Engineer: The target is the SCP-2 sterol transfer family protein from Desulfoluna: MNFFKRRLIEHRVKGAVGLINSRAMDLFLETLLSLMRFAFILDRDFRRNIEGFQGRYAFTSRDGRIAASALFDGSRMKVKNRAVDEADVTIVFKDGKALRRFLFSENPDIIKAILDNEISYTGNLNYLAKFAYMAKHLQLNFAS

The starting minibinder is: MTYEEIMEELEKSKDPVVQLVYVFIEMLAGIFKKKKKRKKALSFLIKEAEKNIKNGKPGYKEFAKLLKLVLKNL

This is the structural model for those sequences.
């Protein structure tokens, strides 16, 4: 995607993002995870990110409106619309607005988000770095 | 209705689920430049959304309907 087209698309999306509420952010997160799962089905190169990788991710919010899980078993990704109890990392967003700010940030910074009380977590944060890499890989490798 | 007309109507809406559809369609256009891949992604997302309709989760029925409308006119 060339620079000009990418800037136009991002500008149009940013306006709409401001209207998305907490309930819609739960749907958004679950759909993003499903799109990531689709990318693993579609693209062998993207699927290499999860070959031999085991990880259980839970995403929730303090207001209870967000709940999703991503489960990796060494070959496949599964998506749940609830926060599983046995997660390697559980990420807790303050609310849907905090999730929105993190996902649409140009430079997502988990440490800053924790310090700003936008995000808290339990478990092993190294799993989140792997997840963020996969999300960025999806965005970059399917453009064109 | 053309794809362009549909997207204009989605963009104007104040409904959070409609705005979510708009955001996803624009994101897919940025990620998948080939129309064939965008159609496959939409079909997959519709099927996943339909599973969540059975579970009674709010918003998925409207979300799936709007994705189907876009897919039909893509």
């Amino acid at each position: 995607m060339n620079f000009f087209k990418r800037r136009l698309i991002e500008h149009r999306v940013k306006g709409a993002v401001g209207l998305i509420n907490s309930r819609a952010m739960d749907l958004f997160l679950e759909t993003l995870l499903s799109l990531m799962r689709f990318a693993f089905i579609l693209d062998r190169d993207f699927r290499r990110n999860i070959e031999g990788f085991q990880g259980r991710y839970a995403f929730t919010s303090r207001d209870g409106r967000i709940a999703a899980s991503a489960l990796f078993d060494g070959s496949r990704m599964k998506v749940k619309n609830r926060a599983v109890d046995e997660a390697d990392v559980t990420i807790v967003f303050k609310d849907g607005k905090a999730l929105r700010r993190f996902l649409f940030s140009e430079n997502p910074d988990i440490i800053k988000a924790i310090l700003d009380n936008e995000i808290s977590y339990t478990g092993n944060l190294n799993y989140l770095a792997k997840f963020a890499y996969m999300a960025k890989h999806l965005q970059l490798n399917f453009a064109s | 209705m053309t794809y362009e007309e549909i997207m204009e109507e989605l963009e104007k809406s104040k409904d959070p689920v409609v705005q979510l559809v708009y955001v996803f369609i624009e994101m897919l256009a940025g990620i998948f430049k080939k129309k064939k891949k965008r159609k496959k992604a939409l079909s997959f997302l519709i099927k996943e959304a339909e599973k969540n309709i059975k579970n009674g989760k709010p918003g998925y029925k409207e979300f799936a309907k709007l994705l189907k409308l876009v897919l039909k006119n893509l």

All structures and binding changes here are predictions, not measurements.

In the first round, binder lysine 33 becomes phenylalanine. Is the predicted binder stronger or weaker?

Analyst: Weaker, so the baseline stays. Lys33, in a loop, only grazes target Phe142, Ala143 and Ser144. The new ring finds no lasting partner, and binder Val23 loses target Val13. The phenylalanine seems to add bulk without gaining any packing.

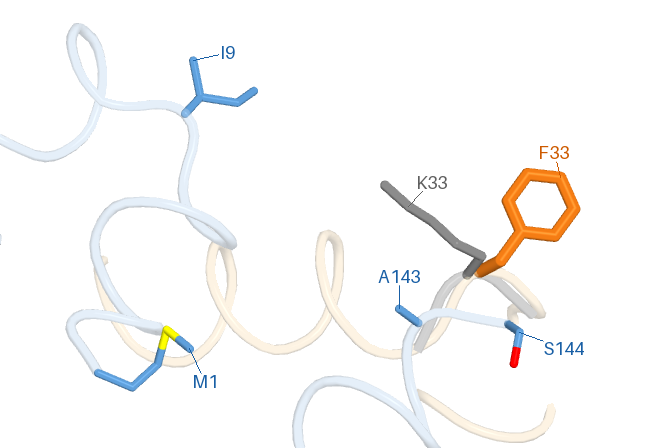
Lysine 33 to phenylalanine near target Ala143 and Ser144, with the old side chain gray, the new one orange and target residues blue. Here and below, any dashes link polar atoms that lie close in one sampled model; the description keeps to bonds found in a majority of the models.

Engineer: Does phenylalanine 44 to glutamate favour or disfavour binding?

Analyst: It strongly disfavours predicted binding and is dropped. From helix 3, Phe44 lies against target Ser34, Arg37, Phe38 and Ile41, while glutamate keeps only Phe38. A charged group is probably a poor substitute for a ring covering this partly hydrophobic patch.

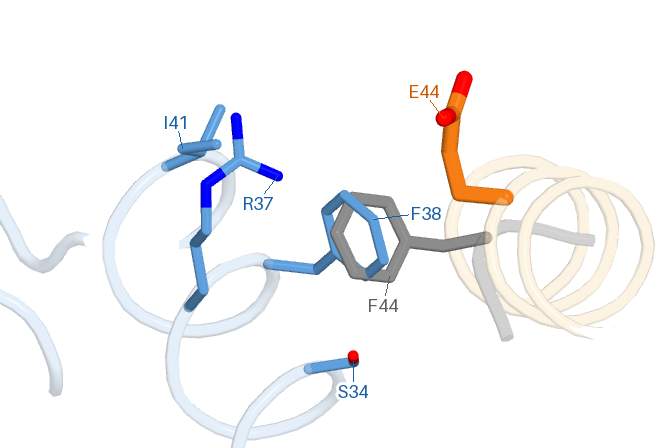
Phenylalanine 44 to glutamate, with target Ser34, Arg37, Phe38 and Ile41.

Engineer: Would phenylalanine 24 to isoleucine help or hurt?

Analyst: It is predicted to help, and joins the baseline. Phe24, in helix 2, touches target Phe28, Thr31 and Leu32. Isoleucine gives up Leu32, but its binder neighbour Val23 now reaches target Phe28. The smaller hydrophobic side chain may let the helix sit more snugly.

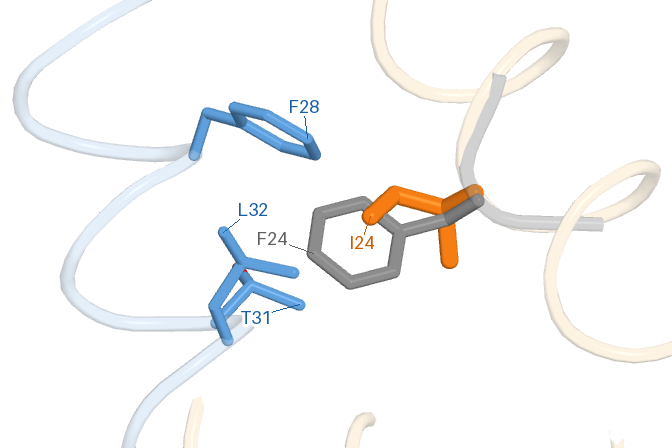
Phenylalanine 24 to isoleucine, with target Phe28, Thr31 and Leu32.

Engineer: What is the verdict on isoleucine 31 to valine: tighter, looser or the same?

Analyst: About the same in the prediction, so Ile31 stays. Both side chains rest against target Phe142 from helix 2, which suggests that isoleucine's extra carbon contributes little.

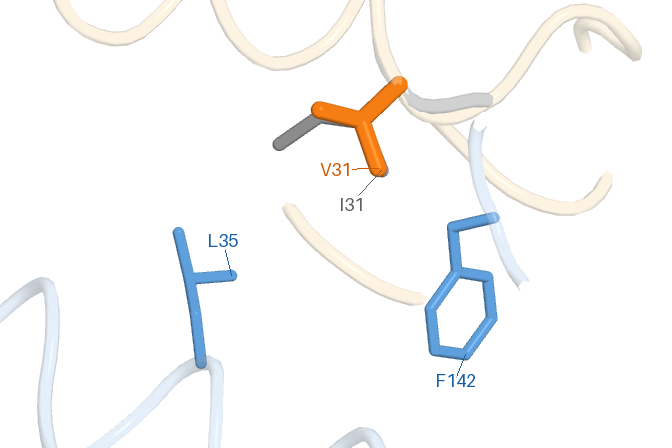
Isoleucine 31 to valine, with target Leu35 and Phe142.

Engineer: Does lysine 57 to glutamate make a stronger or a weaker binder?

Analyst: Neither; predicted binding is equivalent, and the baseline stands. This loop lysine forms salt bridges with target Asp26 and Glu30, and hydrogen bonds to the backbone of target Ala67 and Asn81. Glutamate merely brushes Asn81. Those polar links apparently bring little net benefit, perhaps because water competes for them.

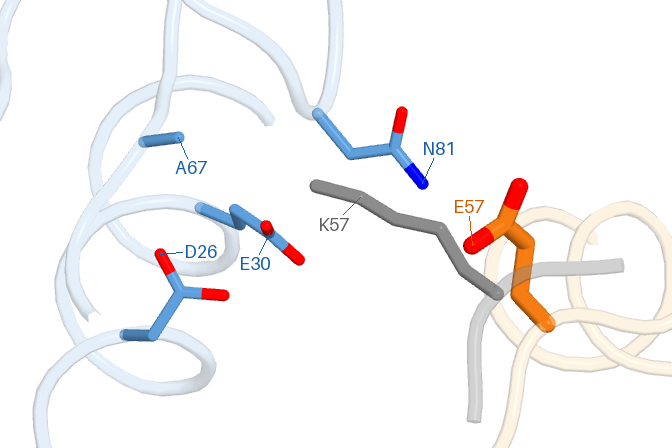
Lysine 57 to glutamate, with target Asp26, Glu30, Ala67 and Asn81.

Engineer: Is lysine 33 to alanine favourable or unfavourable?

Analyst: Neither, by the prediction, and it is not kept. In this baseline Lys33 sits near the like charge of target Lys5. Alanine removes that pairing and makes no stable contact. The lysine looks dispensable, so the earlier setback probably came from adding phenylalanine.

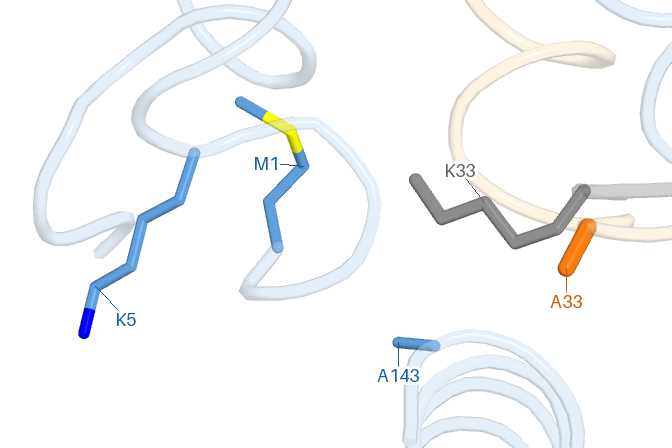
Lysine 33 to alanine, with target Met1, Lys5 and Ala143.

Engineer: Take valine 17 to tyrosine, phenylalanine 44 to serine and glutamate 48 to asparagine together. Help or hurt?

Analyst: They hurt predicted binding and are discarded. In helix 2, Val17 skims target Leu27, whereas tyrosine leans on target Ala24. Ser44 retains only target Phe38. In helix 3, Asn48 trades a salt bridge with target Arg37 for a hydrogen bond to target Glu30. The binder shifts, and its Pro16, Gln19 and Tyr22 lose contacts. Losing the ring at 44 is a plausible cause, but this round cannot separate the mutations.

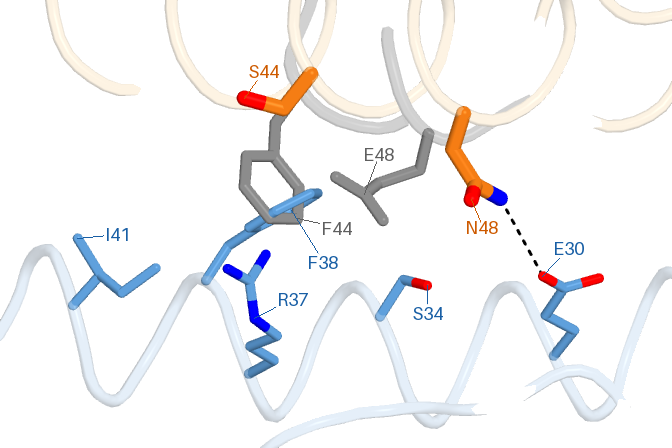
Phenylalanine 44 to serine and glutamate 48 to asparagine, with target Glu30, Ser34, Arg37, Phe38 and Ile41.

Engineer: And phenylalanine 44 to glutamate, now with Ile24 in place: tighter, looser or the same?

Analyst: Much looser in the prediction, and again dropped. Glutamate holds only target Phe38 from the ring's patch, and binder Lys40 and Ala41 slip off that residue. Seeing this on both backgrounds strengthens the case for Phe44 as an anchor.

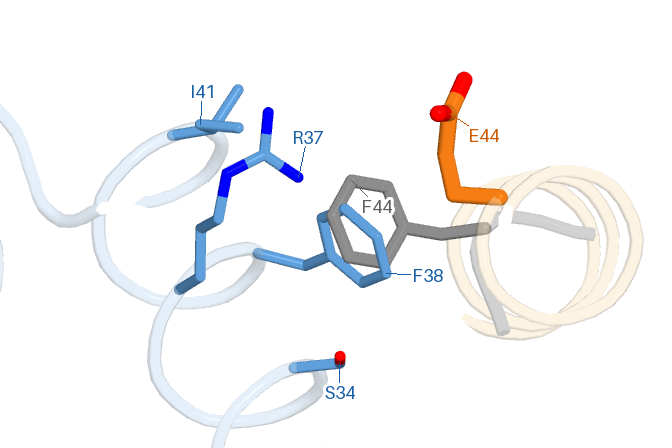
Phenylalanine 44 to glutamate, with target Ser34, Arg37, Phe38 and Ile41.

Engineer: Do proline 16 to arginine, isoleucine 31 to tryptophan and asparagine 52 to serine give a stronger or weaker binder?

Analyst: A far weaker one, as modelled, so none is kept. Arg16, in helix 2, touches target Asn21 as proline did. Trp31 reaches beyond target Phe142 to Leu35 and Leu138, while Ser52, in helix 3, loses asparagine's hydrogen bond to target Asn81. Tryptophan may crowd the site despite its wider reach, though any of these mutations could be responsible.

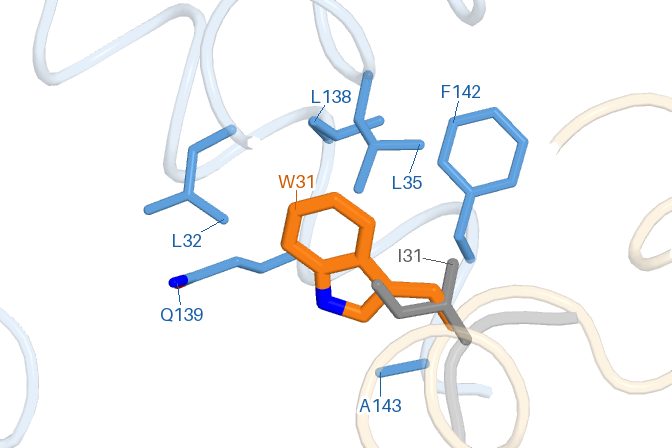
Isoleucine 31 to tryptophan, with target Leu35, Leu138 and Phe142.

Engineer: Does leucine 20 to tyrosine favour binding or disfavour it?

Analyst: It heavily disfavours predicted binding, and leucine stays. Leu20, in helix 2, nestles against target Leu27 and Phe28. With tyrosine the binder cannot be placed reliably, so its contacts are unknown. A large ring with a polar tip may not fit this hydrophobic spot.

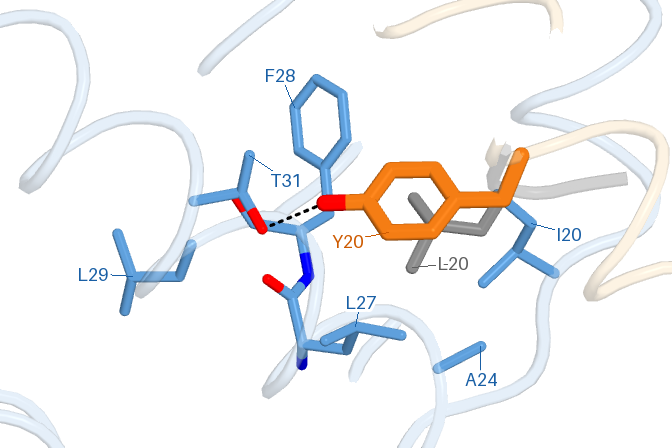
Leucine 20 to tyrosine, with target Ile20, Ala24, Leu27 and Phe28.

Engineer: Would tyrosine 22 to tryptophan, valine 23 to leucine and glutamate 48 to arginine help or hurt?

Analyst: They are predicted to hurt badly and are set aside. In helix 2, Trp22 adds target Arg12 to tyrosine's contact with Ala16, while Leu23 keeps target Val13 and Phe28 but loses Ala16. Arg48 bridges to target Glu30 and reaches Ser34 and Val79, yet its former partner Arg37 is now a like charge. Binder Ile24 also loses target Phe28. Crowding or repulsion could explain the loss, but neither is isolated.

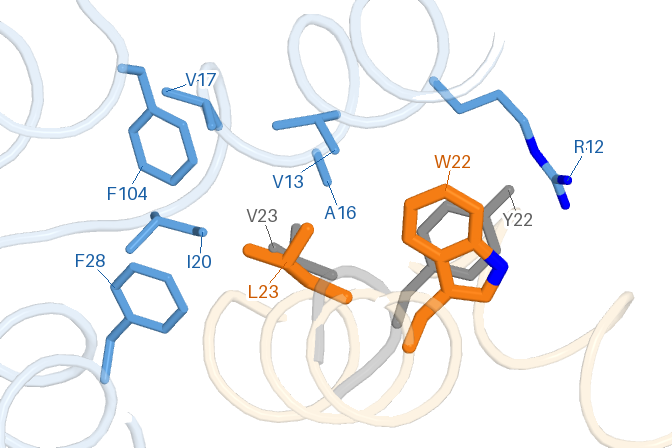
Valine 23 to leucine and tyrosine 22 to tryptophan, with target Arg12, Val13, Ala16 and Phe28.

Engineer: What is the call on phenylalanine 32 to tyrosine?

Analyst: Tighter predicted binding, so Tyr32 enters the baseline. Either ring, in the loop after helix 2, lies against target Phe38 and Phe142. Binder Tyr22 gains target Val13, but the added hydroxyl shows no hydrogen bond to the target, so the contacts leave the gain largely unexplained.

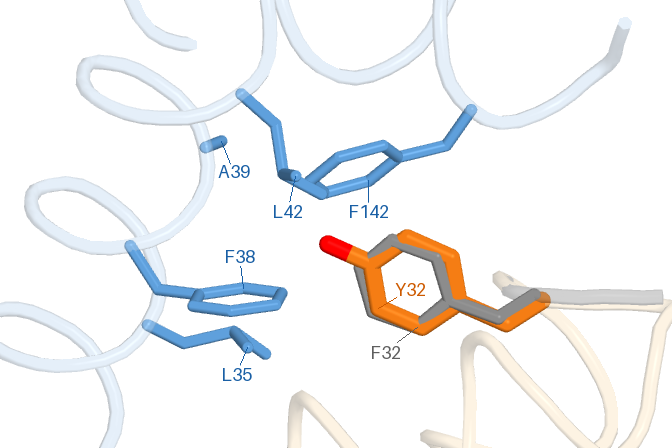
Phenylalanine 32 to tyrosine, with target Leu35, Phe38, Leu42 and Phe142.

Engineer: With leucine 20 to valine, glycine 30 to lysine and glycine 59 to glutamine, is the binder stronger or weaker?

Analyst: Stronger in the prediction, and all are carried forward. Val20 keeps leucine's current partners, target Ala24, Leu27 and Phe28, and adds target Ile20. Lys30 only grazes the target's tail, and Gln59 has no steady partner. Elsewhere, binder Glu8 gains a salt bridge with target Arg12, while binder Ile31 and Tyr32 leave target Phe142. Valine may fit better, and replacing glycines may stabilise helices 2 and 4, but the credit belongs to the set.

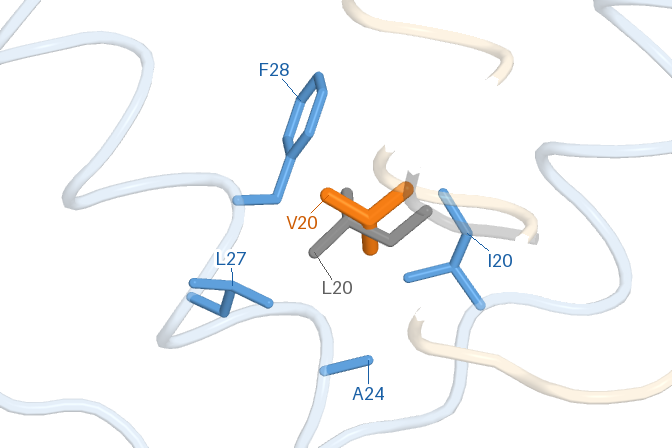
Leucine 20 to valine, with target Ile20, Ala24, Leu27 and Phe28.

Engineer: Do glutamine 19 to asparagine, leucine 28 to valine and lysine 34 to serine favour or disfavour binding?

Analyst: They do neither in the model, so the baseline holds. The shorter helix 2 residues keep the same partners: Asn19 has target Ala16 and Leu19, and Val28 has target Leu35. Binder position 34, in the loop, has no lasting contact either way. The trimming seems tolerated as a group.

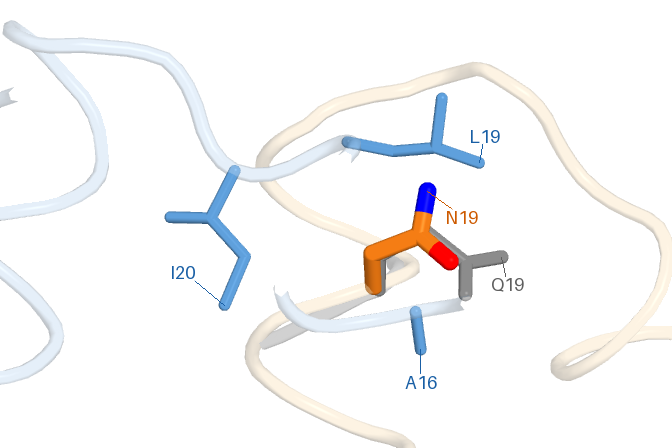
Glutamine 19 to asparagine, with target Ala16, Leu19 and Ile20.

Engineer: Does glutamine 19 to methionine help or hurt?

Analyst: Neither, really, as predicted, and glutamine stays. Methionine meets the same target Ala16 and Leu19, and binder Val23 picks up target Val17. A more hydrophobic side chain earns nothing evident, perhaps because this position is only partly buried.

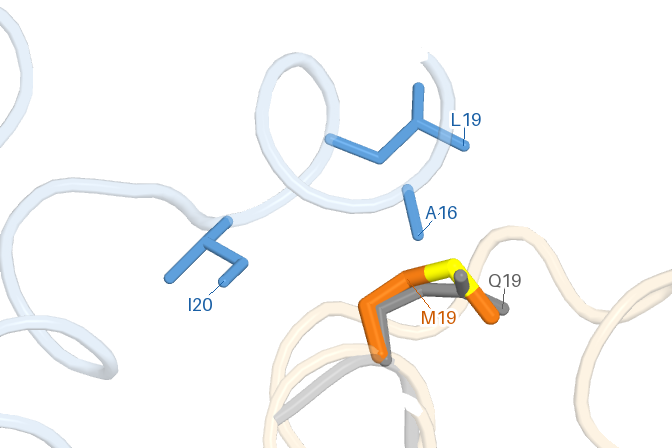
Glutamine 19 to methionine, with target Ala16, Leu19 and Ile20.

Engineer: Is glutamate 48 to aspartate tighter, looser or the same?

Analyst: The same, as computed, and it is not adopted. The shorter acid loses the salt bridge with target Arg37 and hydrogen bonds to target Ser34 instead. Either the new bond compensates or the bridge is worth little.

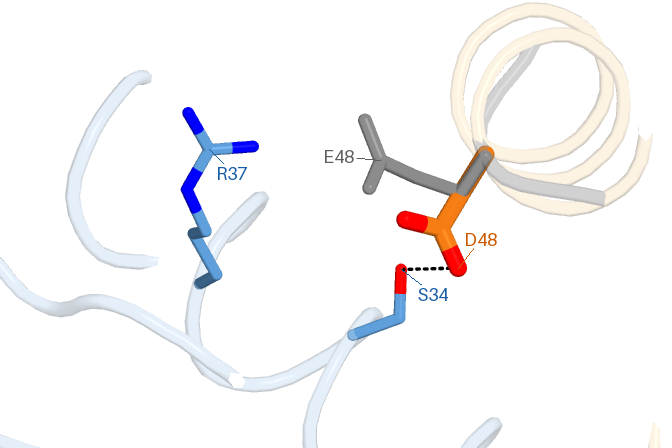
Glutamate 48 to aspartate, with target Ser34 and Arg37.

Engineer: Does phenylalanine 44 to tyrosine strengthen or weaken the binder?

Analyst: Predicted binding is equivalent, so Phe44 remains. Tyrosine still covers target Ser34, Phe38 and Ile41, and it hydrogen bonds to target Arg37, which loses its salt bridge with binder Glu48. Set beside glutamate's result, this suggests that the ring is what matters.

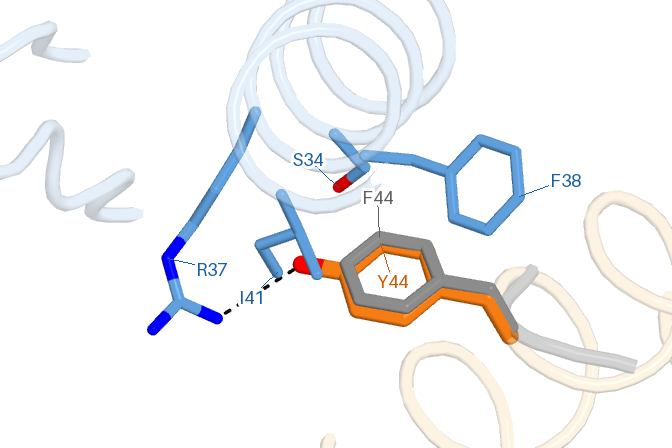
Phenylalanine 44 to tyrosine, with target Ser34, Arg37, Phe38 and Ile41.

Engineer: Does glutamate 48 to asparagine, on its own, favour or disfavour binding?

Analyst: It does neither in the prediction, and Glu48 stays. Like aspartate, asparagine swaps target Arg37 for a hydrogen bond to target Ser34, so a negative charge appears unnecessary here. That points toward Ser44 or Tyr17 as the trouble in round seven, although the baseline has since changed.

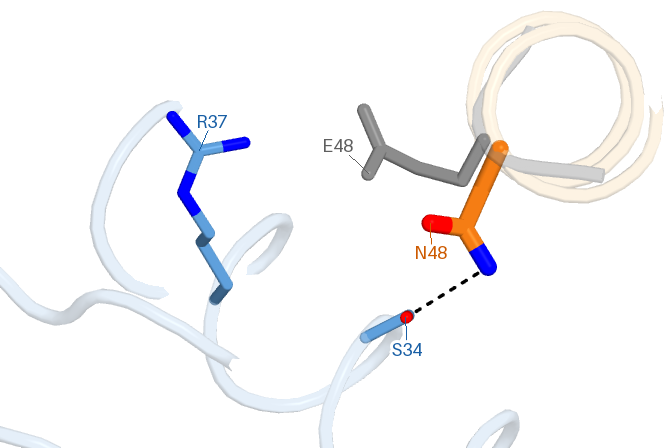
Glutamate 48 to asparagine, with target Ser34 and Arg37.

Engineer: Which design comes out best overall?

Analyst: The one from round thirteen, carrying Val20, Ile24, Lys30, Tyr32 and Gln59. Its interface is modelled with confidence, and its predicted binding is far better than the starting design's. Its sequence is: MTYEEIMEELEKSKDPVVQVVYVIIEMLAKIYKKKKKRKKALSFLIKEAEKNIKNGKPQYKEFAKLLKLVLKNL

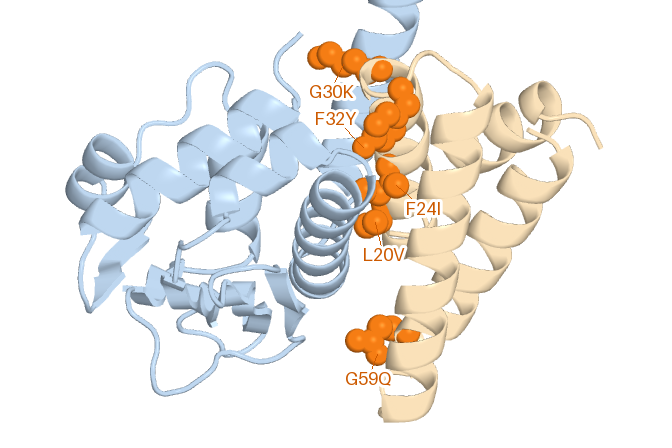
The final complex, with the target pale blue, the binder pale orange and side chains that differ from the start as orange spheres.

Engineer: So what does this target want from a binder?

Analyst: The predictions favour compact hydrophobic side chains along helix 2. Binder Val20, Val23 and Ile24 gather around target Phe28, while Met27 and Leu28 meet target Leu32 and Leu35. Isoleucine beats phenylalanine at binder position 24, and tyrosine is strongly disfavoured at 20.

They also favour aromatic rings against target Phe38: tyrosine at binder position 32, and phenylalanine or tyrosine at 44. Binder Leu45, Tyr60 and Phe63 extend the packing over target Leu27, Thr31 and Leu35, though these were never varied.

Binder positions 19, 48 and 57 are more forgiving, and the salt bridges at 48 and 57 appear optional. Avoid glutamate at 44 and phenylalanine at 33. Treat bulkier residues at 22, 23 and 31, and arginine at 48, with caution, since they appear only in combinations predicted to bind far more weakly.